The target is a BrnT family toxin from Cyanophyceae.

Target sequence: MERKFILNGITFIWNEEKARQNKIKHKGVTFERAIEAFFDPFLVVVDASRNYEARDAIIAMDKQNYLLFVVHLQQEDDMIRIISARKATRKERNYYEN

Starting nanobody: EVQLVESGGGVVQPGRSLRLSCAASGFTLSKYQMSWVRQAPGKGLEWIGDINPAGLKLYNPSLKSLVTISRDDSTNTLYLQMNSLRAEDTAIYYCAKSDKRRGSGFGLWGKGTLVTVSS

Modelled complex:
Amino acid sequence: MERKFILNGITFIWNEEKARQNKIKHKGVTFERAIEAFFDPFLVVVDASRNYEARDAIIAMDKQNYLLFVVHLQQEDDMIRIISARKATRKERNYYEN
Amino acid sequence: EVQLVESGGGVVQPGRSLRLSCAASGFTLSKYQMSWVRQAPGKGLEWIGDINPAGLKLYNPSLKSLVTISRDDSTNTLYLQMNSLRAEDTAIYYCAKSDKRRGSGFGLWGKGTLVTVSS
Repeated sequence: MERKFILNGITFIWNEEKARQNKIKHKGVTFERAIEAFFDPFLVVVDASRNYEARDAIIAMDKQNYLLFVVHLQQEDDMIRIISARKATRKERNYYEN
Repeated sequence: EVQLVESGGGVVQPGRSLRLSCAASGFTLSKYQMSWVRQAPGKGLEWIGDINPAGLKLYNPSLKSLVTISRDDSTNTLYLQMNSLRAEDTAIYYCAKSDKRRGSGFGLWGKGTLVTVSS
């Protein structure tokens, strides 16, 4: 089942079961938190391609200043599909801060 | 020798469209949040919109239906498409690059391109 959330004129979509699994797998990180990170003015994009599928990830701060790694697909100029979200690693934080 | 150079301004009639360009040199444009800002005669700066490294575009709500930001990574160029131009859109238009580690301010600005909407 698909979930849609509109924030600042951008539509974020995700599969509800994946969001539930993500919360369990990634220590409570929710996709609702993850979409906040897309508005961090200092976000960084990195390649997250896997299994012949082109994907990007952002490394960016949510509203509570936790640094997240958010895998996504951009489907339209104003529509983004969230695939997974987790706290950034130490290496990813160093990359963000450089 | 990091630079932003705006171009494409000029005199246009009301109701017409215009596309402005912002050529970046000395850095990879797509790695930074880039912005368009304008200043009408006798007024302060007005934010038009941003495009971030993820390709996400955010616009001033009052201008949202009239403008489109895009970029071309192969030419390292930012664009502002403006439609249905009005006399009140007369302004100097600037592109700007976000500065990491300087908070919310812009660290680099172009010198601007003048758009005059007049019959």

All structures and changes in binding described here are computed, not measured.

## Round 1: K100G and G103P

Swapping K100G and G103P into the nanobody's CDR3 (numbered sequentially along the chain) is predicted to diminish binding. In the parent sequence, meaning the best design so far, Lys100 rests against the target's Phe42, which Gly103 only grazes. The variant cannot be placed reliably on the target. Losing the lysine's long aliphatic stem could be responsible, but the two swaps are not separated. Neither is kept.

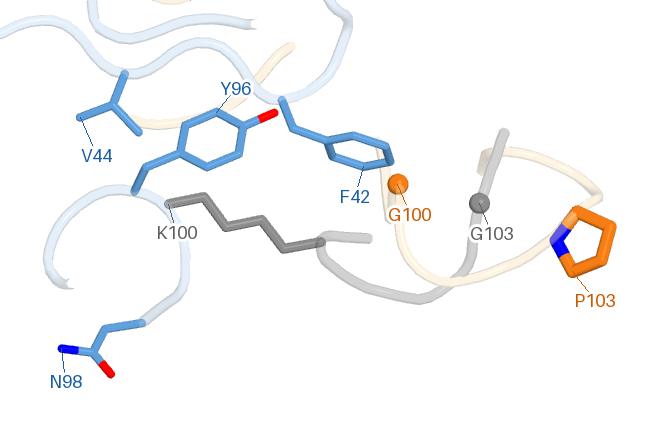
K100G and G103P laid onto the parent's pose near target Phe42 and Tyr96, with old side chains gray, new ones orange and target residues blue. Dashes in these pictures mark polar contacts in a single prediction; the text counts only contacts that most of the models share.

## Round 2: Q33V, N52M, P53V and G55T

Together, Q33V in CDR1 and N52M, P53V and G55T in CDR2 diminish predicted binding. The parent's Gln33 lies against target Pro41, while its Asn52 and Pro53 both meet target Leu43; Gly55 has no stable partner. Asn52 also hydrogen-bonds to the backbone of target Phe38, which methionine is poorly equipped to do. That is one plausible cost among several, since the variant's placement is uncertain.

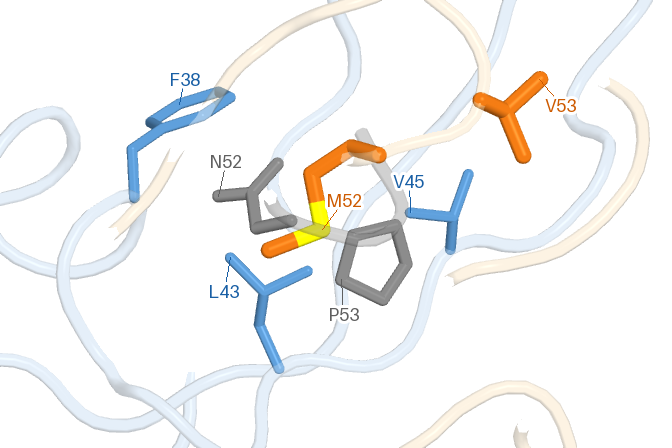
N52M and P53V beside target Phe38, Leu43 and Val45.

## Round 3: A54E and L56Y

The CDR2 pair A54E and L56Y is predicted to diminish binding. The parent's Leu56 sits on a hydrophobic patch of target Ile10, Phe38 and Ile80, and its Ala54 just reaches target Leu43, Val45, Ile58 and Gln74. No dependable complex emerges. Glutamate may bring charge into a mostly greasy site, and tyrosine may fit the leucine's space poorly.

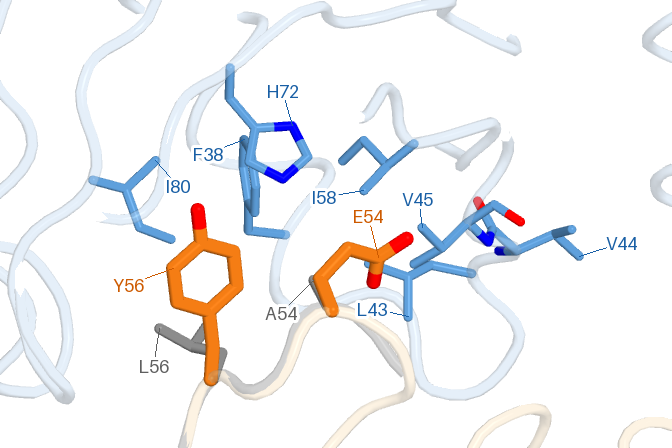
A54E and L56Y overlaid on the parent's pose, with target Phe38, Leu43, Val45, Ile58 and Ile80.

## Round 4: N52H and P53E

With N52H and P53E, computed binding diminishes. These swaps replace both the amide that bonds to the backbone of target Phe38 and the proline ring lying on target Leu43. The new contacts are unresolved, but histidine may miss the hydrogen-bond geometry, and a carboxylate is an unlikely partner for leucine.

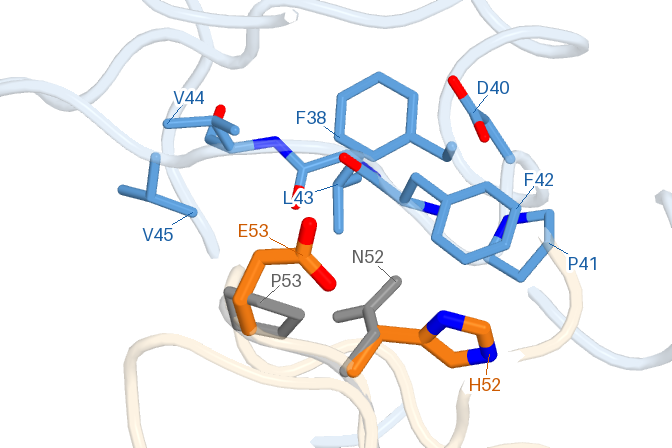
N52H and P53E in the parent's pose, near target Phe38, Pro41 and Leu43.

## Round 5: L56H and D99W

Combining L56H with D99W is expected to diminish binding. Binder Asp99 only brushes target Phe42, whereas Leu56 is well seated on the hydrophobic patch. A polar imidazole would plausibly suit that patch less well, although without a trustworthy model of the complex, the bulky tryptophan remains a suspect too.

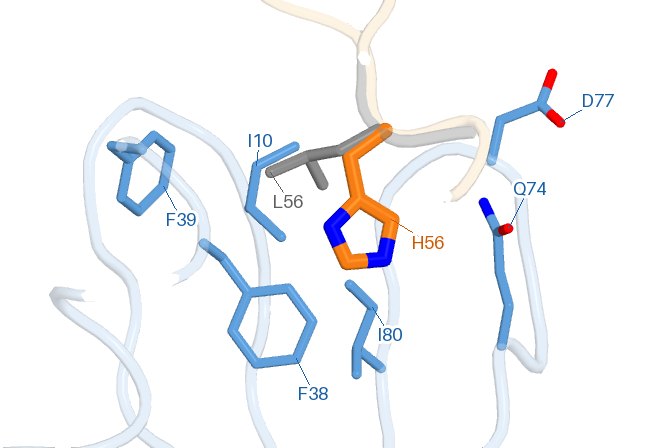
L56H superimposed on the parent's pose, facing target Ile10, Phe38 and Ile80.

## Round 6: G55R and L56S

The neighboring swaps G55R and L56S diminish modelled binding. Binder Gly55 has no lasting contact to lose, but serine is probably too short and polar to cover target Ile10, Phe38 and Ile80 as leucine does. The variant finds no clear docking position, and this round cannot tell us what the arginine contributes.

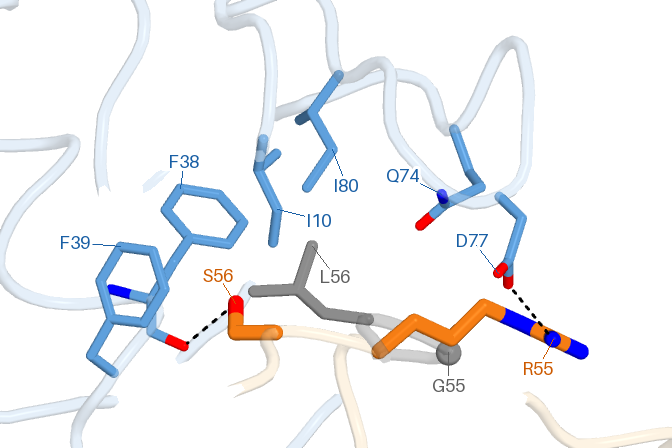
G55R and L56S with target Ile10, Phe38, Asp77 and Ile80.

## Round 7: L58Q, K100G, R101S and G103P

This round combines L58Q, K100G, R101S and G103P, and the set is predicted to diminish binding. In the parent, Leu58 leans on target Asn8, and Arg101 skims target Glu97 and Asn98. The variant has no reliable placement. It includes both swaps from round 1, so losing the lysine against target Phe42 may again matter, and little can be concluded about the other two.

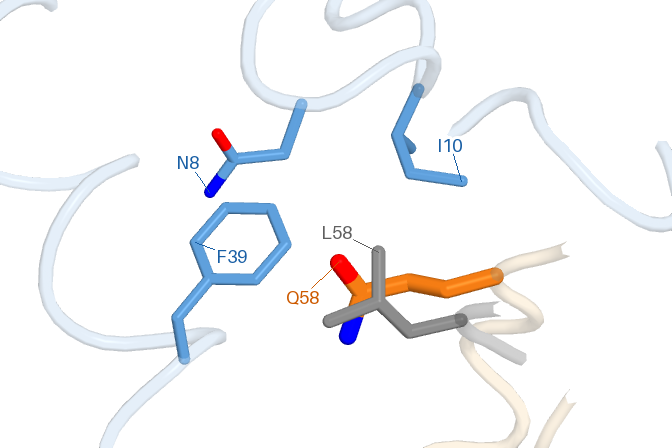
L58Q next to target Asn8, Ile10 and Phe39.

## Round 8: L56F and R101Y

Two aromatic swaps, L56F and R101Y, diminish predicted binding. Phenylalanine preserves the hydrophobic character of binder Leu56, so the patch around target Phe38 may be sensitive to shape as well as polarity. That reading is tentative: the complex is poorly defined, and Arg101, which lightly touches the target's C-terminus, changes too.

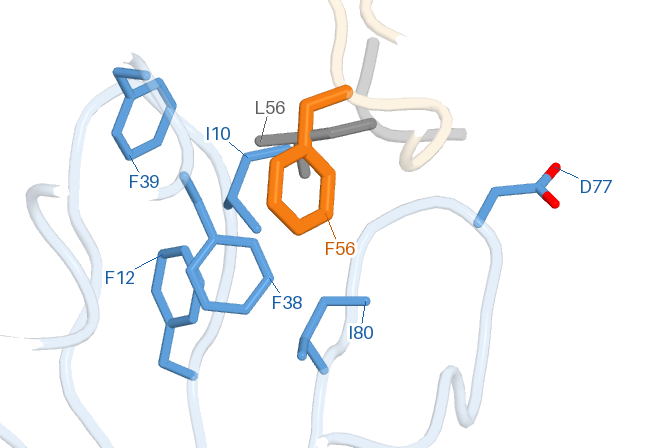
L56F among target Ile10, Phe38, Phe39 and Ile80.

## Round 9: S98Y and D99R

S98Y and D99R in CDR3 leave predicted binding about the same. The binder's Tyr98 settles against target Pro41, which serine scarcely reached, while Arg99 grazes target Phe42 much as aspartate did. Aromatic rings often pair well with proline, but the added contact brings no evident net gain. The starting nanobody remains the parent sequence.

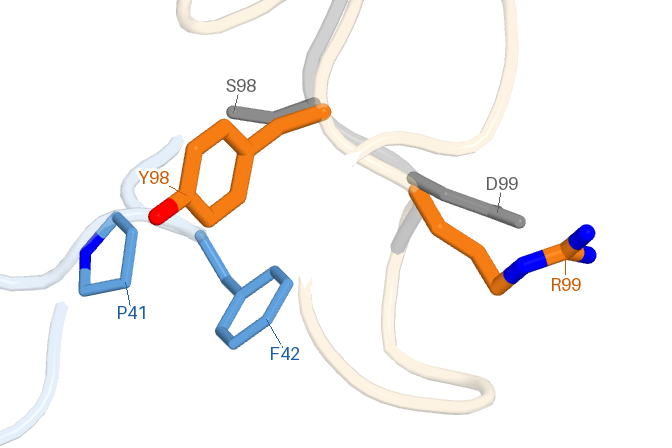
S98Y and D99R alongside target Pro41 and Phe42.

## Round 10: K57T and R101T

Introducing K57T and R101T is predicted to diminish binding. Both original residues are peripheral, with Lys57 brushing target Ile10 and Arg101 brushing target Glu97 and Asn98. Such faint contacts do not explain the result, and the variant yields no convincing complex. Removing two positive charges near acidic target residues is one possibility.

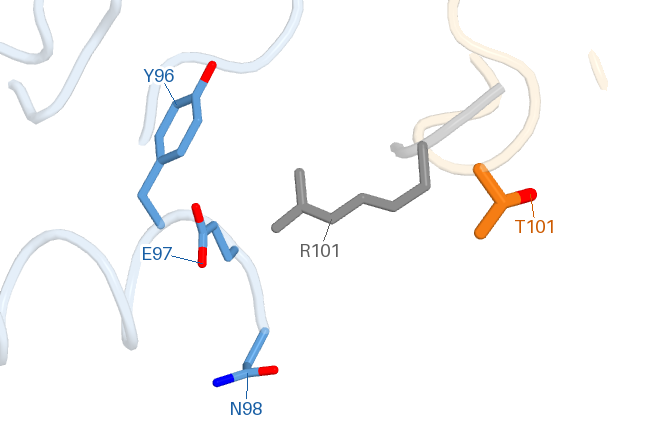
R101T near target Tyr96, Glu97 and Asn98.

## Round 11: G55N and L56W

When G55N accompanies L56W, computed binding diminishes. Tryptophan is much larger than the leucine seated on target Ile10, Phe38 and Ile80, so crowding is a reasonable guess. With the variant's orientation unsettled, an effect of asparagine on the CDR2 loop cannot be excluded.

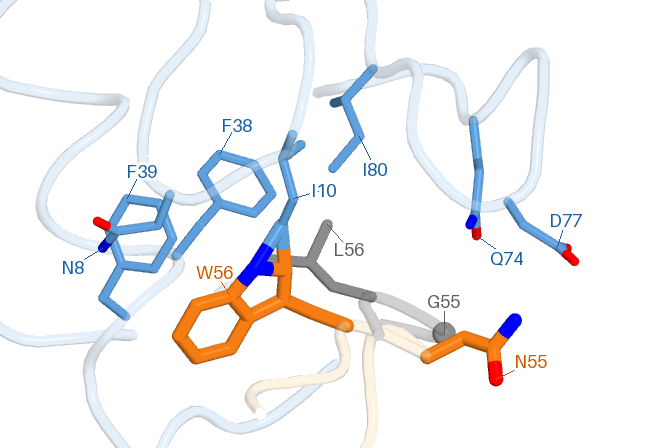
G55N and L56W with target Ile10, Phe38, Asp77 and Ile80.

## Round 12: L56Y and K100L

L56Y paired with K100L is expected to diminish binding. The swaps alter two separate contacts, Leu56 on the target's hydrophobic patch and Lys100 on its Phe42, and neither replacement can be located with confidence. Tyrosine at binder position 56 has now fared poorly with two different partners, which suggests a mismatch without isolating it.

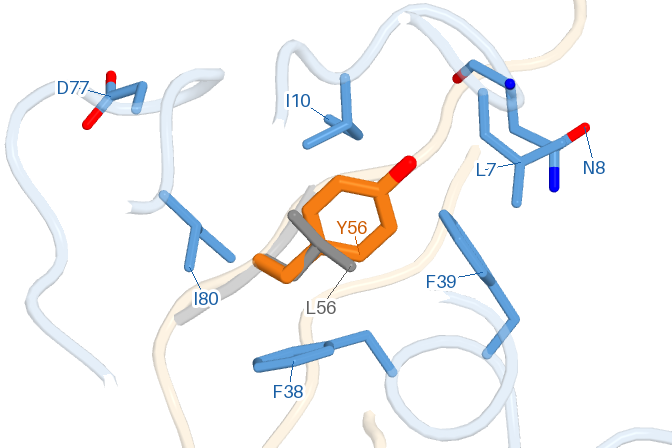
L56Y laid onto the parent's pose beside target Ile10, Phe38, Phe39 and Ile80.

## Round 13: A54L and G103Q

A54L with G103Q is predicted to boost binding greatly, and the variant becomes the parent sequence. Where alanine made only glancing contacts, binder Leu54 nestles against target Phe38, Leu43, Val45 and Ile58, and its backbone hydrogen-bonds to target Gln74. Binder Gln103 has no stable partner, and Asn52 loses its contact with target Leu43.

The likeliest reading is that leucine fills a hydrophobic hollow that a methyl group left largely empty. The contacts point that way, although the two swaps are only tested together.

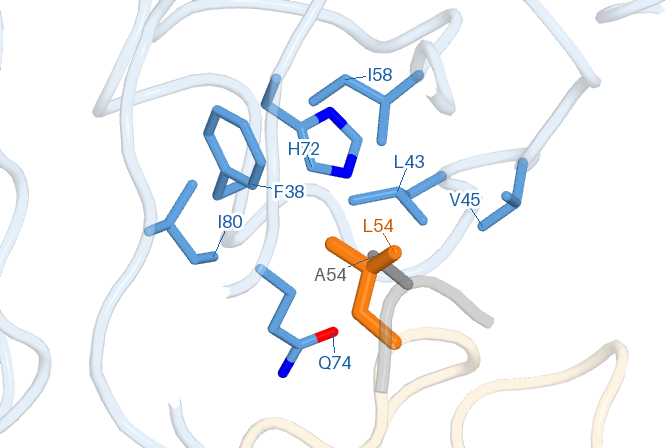
A54L surrounded by target Phe38, Leu43, Val45, Ile58 and Gln74.

## Round 14: G55R and R102A

Adding G55R and R102A boosts predicted binding, and both are carried forward. Binder Arg55 now lies against target Asp77, where glycine offered no steady contact, and the opposite charges may help. Binder position 102 has no regular partner before or after, while Leu54 loses its close contact with target Leu43 and Ile58. Since G55R also appeared in round 6, the serine looks the likelier liability there, though the parent differed.

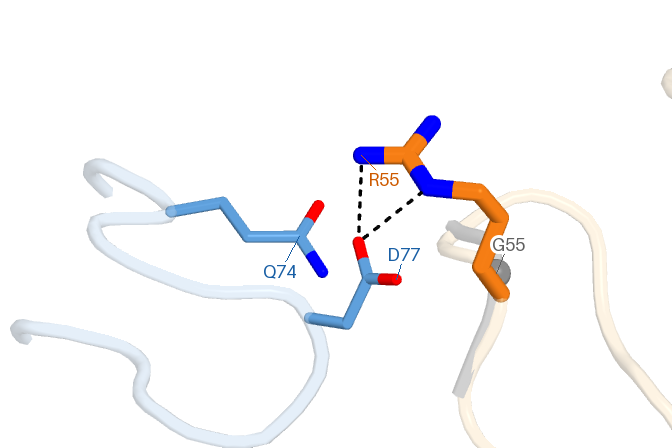
G55R beside target Gln74 and Asp77.

## Round 15: L56I, R101S, Q103P and F106R

The four swaps L56I, R101S, Q103P and F106R are predicted to boost binding, giving a new parent sequence. Binder Ile56 keeps leucine's contacts with target Ile10, Phe38 and Ile80 and adds Phe39. Isoleucine has the same size and hydrophobicity but branches closer to the backbone, which may match this patch better.

None of the three new CDR3 residues engages the target consistently, though they could act through loop shape or charge. Ser101 and Pro103 are evidently tolerated here, which casts more suspicion on K100G in rounds 1 and 7.

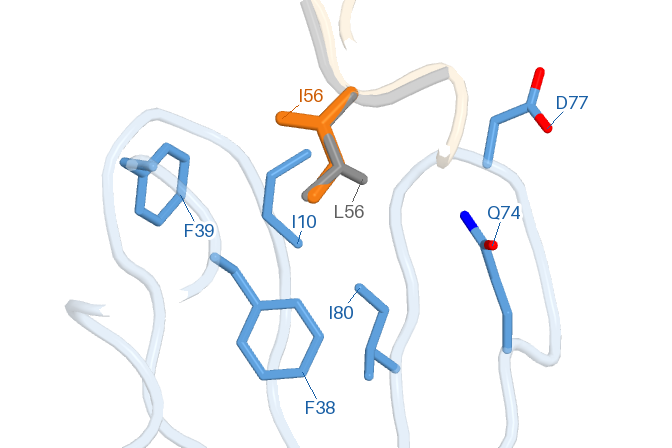
L56I with target Ile10, Phe38, Phe39 and Ile80.

## Round 16: Q33F, L54Q, I56Y and K100F

Making Q33F, L54Q, I56Y and K100F at once sharply diminishes modelled binding, so the parent sequence stays. All four are contact positions. The parent's Gln33 meets target Pro41, its Leu54 and Ile56 cover the surface around target Phe38, and its Lys100 now lies along target Phe42 and Tyr96, hydrogen-bonding to the latter's backbone.

The variant has no credible docked arrangement, and blame cannot be divided. Phenylalanine lacks lysine's hydrogen-bonding amine, glutamine puts polarity on a greasy surface, and tyrosine may again fit poorly.

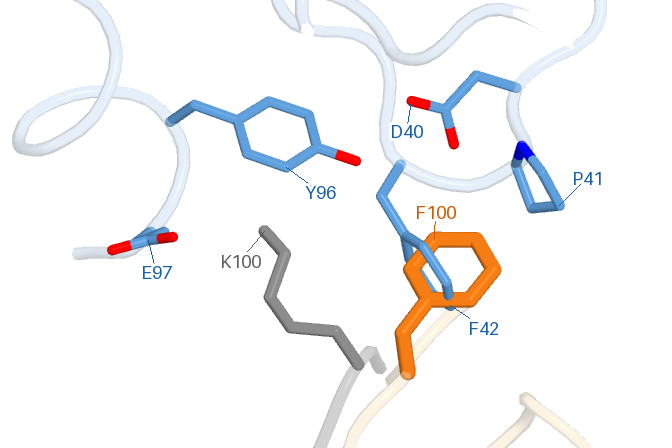
K100F overlaid on the parent's pose near target Phe42, Tyr96 and Glu97.

## Round 17: L54N and S98F

L54N and S98F are predicted to diminish binding greatly, and neither is kept. In the parent, Leu54 contacts target Phe38 and Val45, and Ser98 now sits against target Phe42. The new contacts cannot be read reliably. Asparagine is close to leucine in shape but polar, so it probably forfeits hydrophobic burial. Phenylalanine might also contribute, although an earlier parent tolerated tyrosine at that position.

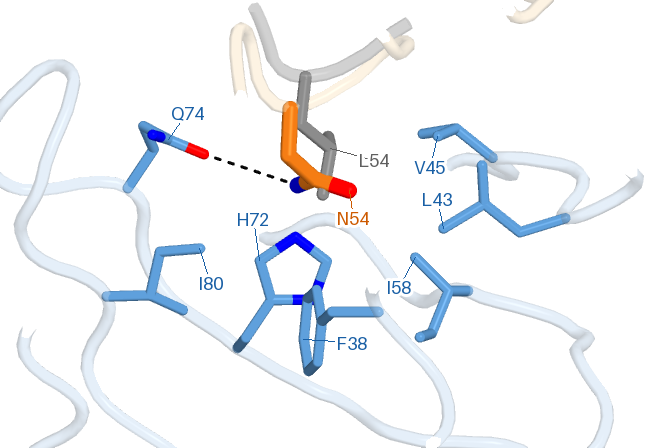
L54N among target Phe38, Leu43, Val45, Ile58 and Gln74.

## What this target wants from a binder

The best design of the series comes from round 15 and is predicted to bind far better than the start. It carries A54L, G55R, L56I, R101S, R102A, G103P and F106R.

Final sequence: EVQLVESGGGVVQPGRSLRLSCAASGFTLSKYQMSWVRQAPGKGLEWIGDINPLRIKLYNPSLKSLVTISRDDSTNTLYLQMNSLRAEDTAIYYCAKSDKSAPSGRGLWGKGTLVTVSS

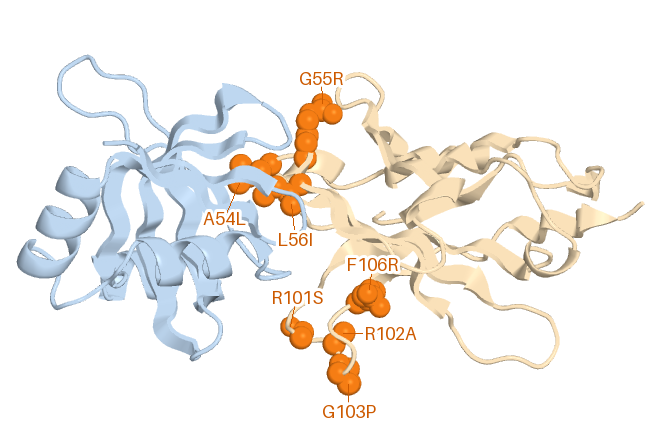
The whole final complex, with the target pale blue, the binder pale orange and side chains that differ from the start as orange spheres.

The predictions favor an interface led by CDR2, with branched aliphatic side chains around target Phe38. Leucine suits binder position 54, where it also reaches target Val45 and makes a backbone hydrogen bond to target Gln74. Isoleucine suits position 56, against target Ile10, Phe39 and Ile80. Between them, arginine at 55 complements target Asp77.

Around that core, the favored binder keeps Asn52 for its bond to the target's Phe38 backbone, Pro53 against target Leu43, Leu58 against target Asn8 and Phe39, and Gln33 against target Pro41. In CDR3, Ser98 and Lys100 meet target Phe42, and the long lysine also reaches target Tyr96. Binder positions 101 to 103 and 106 make no steady contact in the final design.

The predictions argue against polar or charged residues at binder position 54, aromatic or small polar ones at 56, and replacing Asn52, Pro53 or Lys100. Because every round changes several residues, these preferences are inferences from recurring patterns and modelled contacts.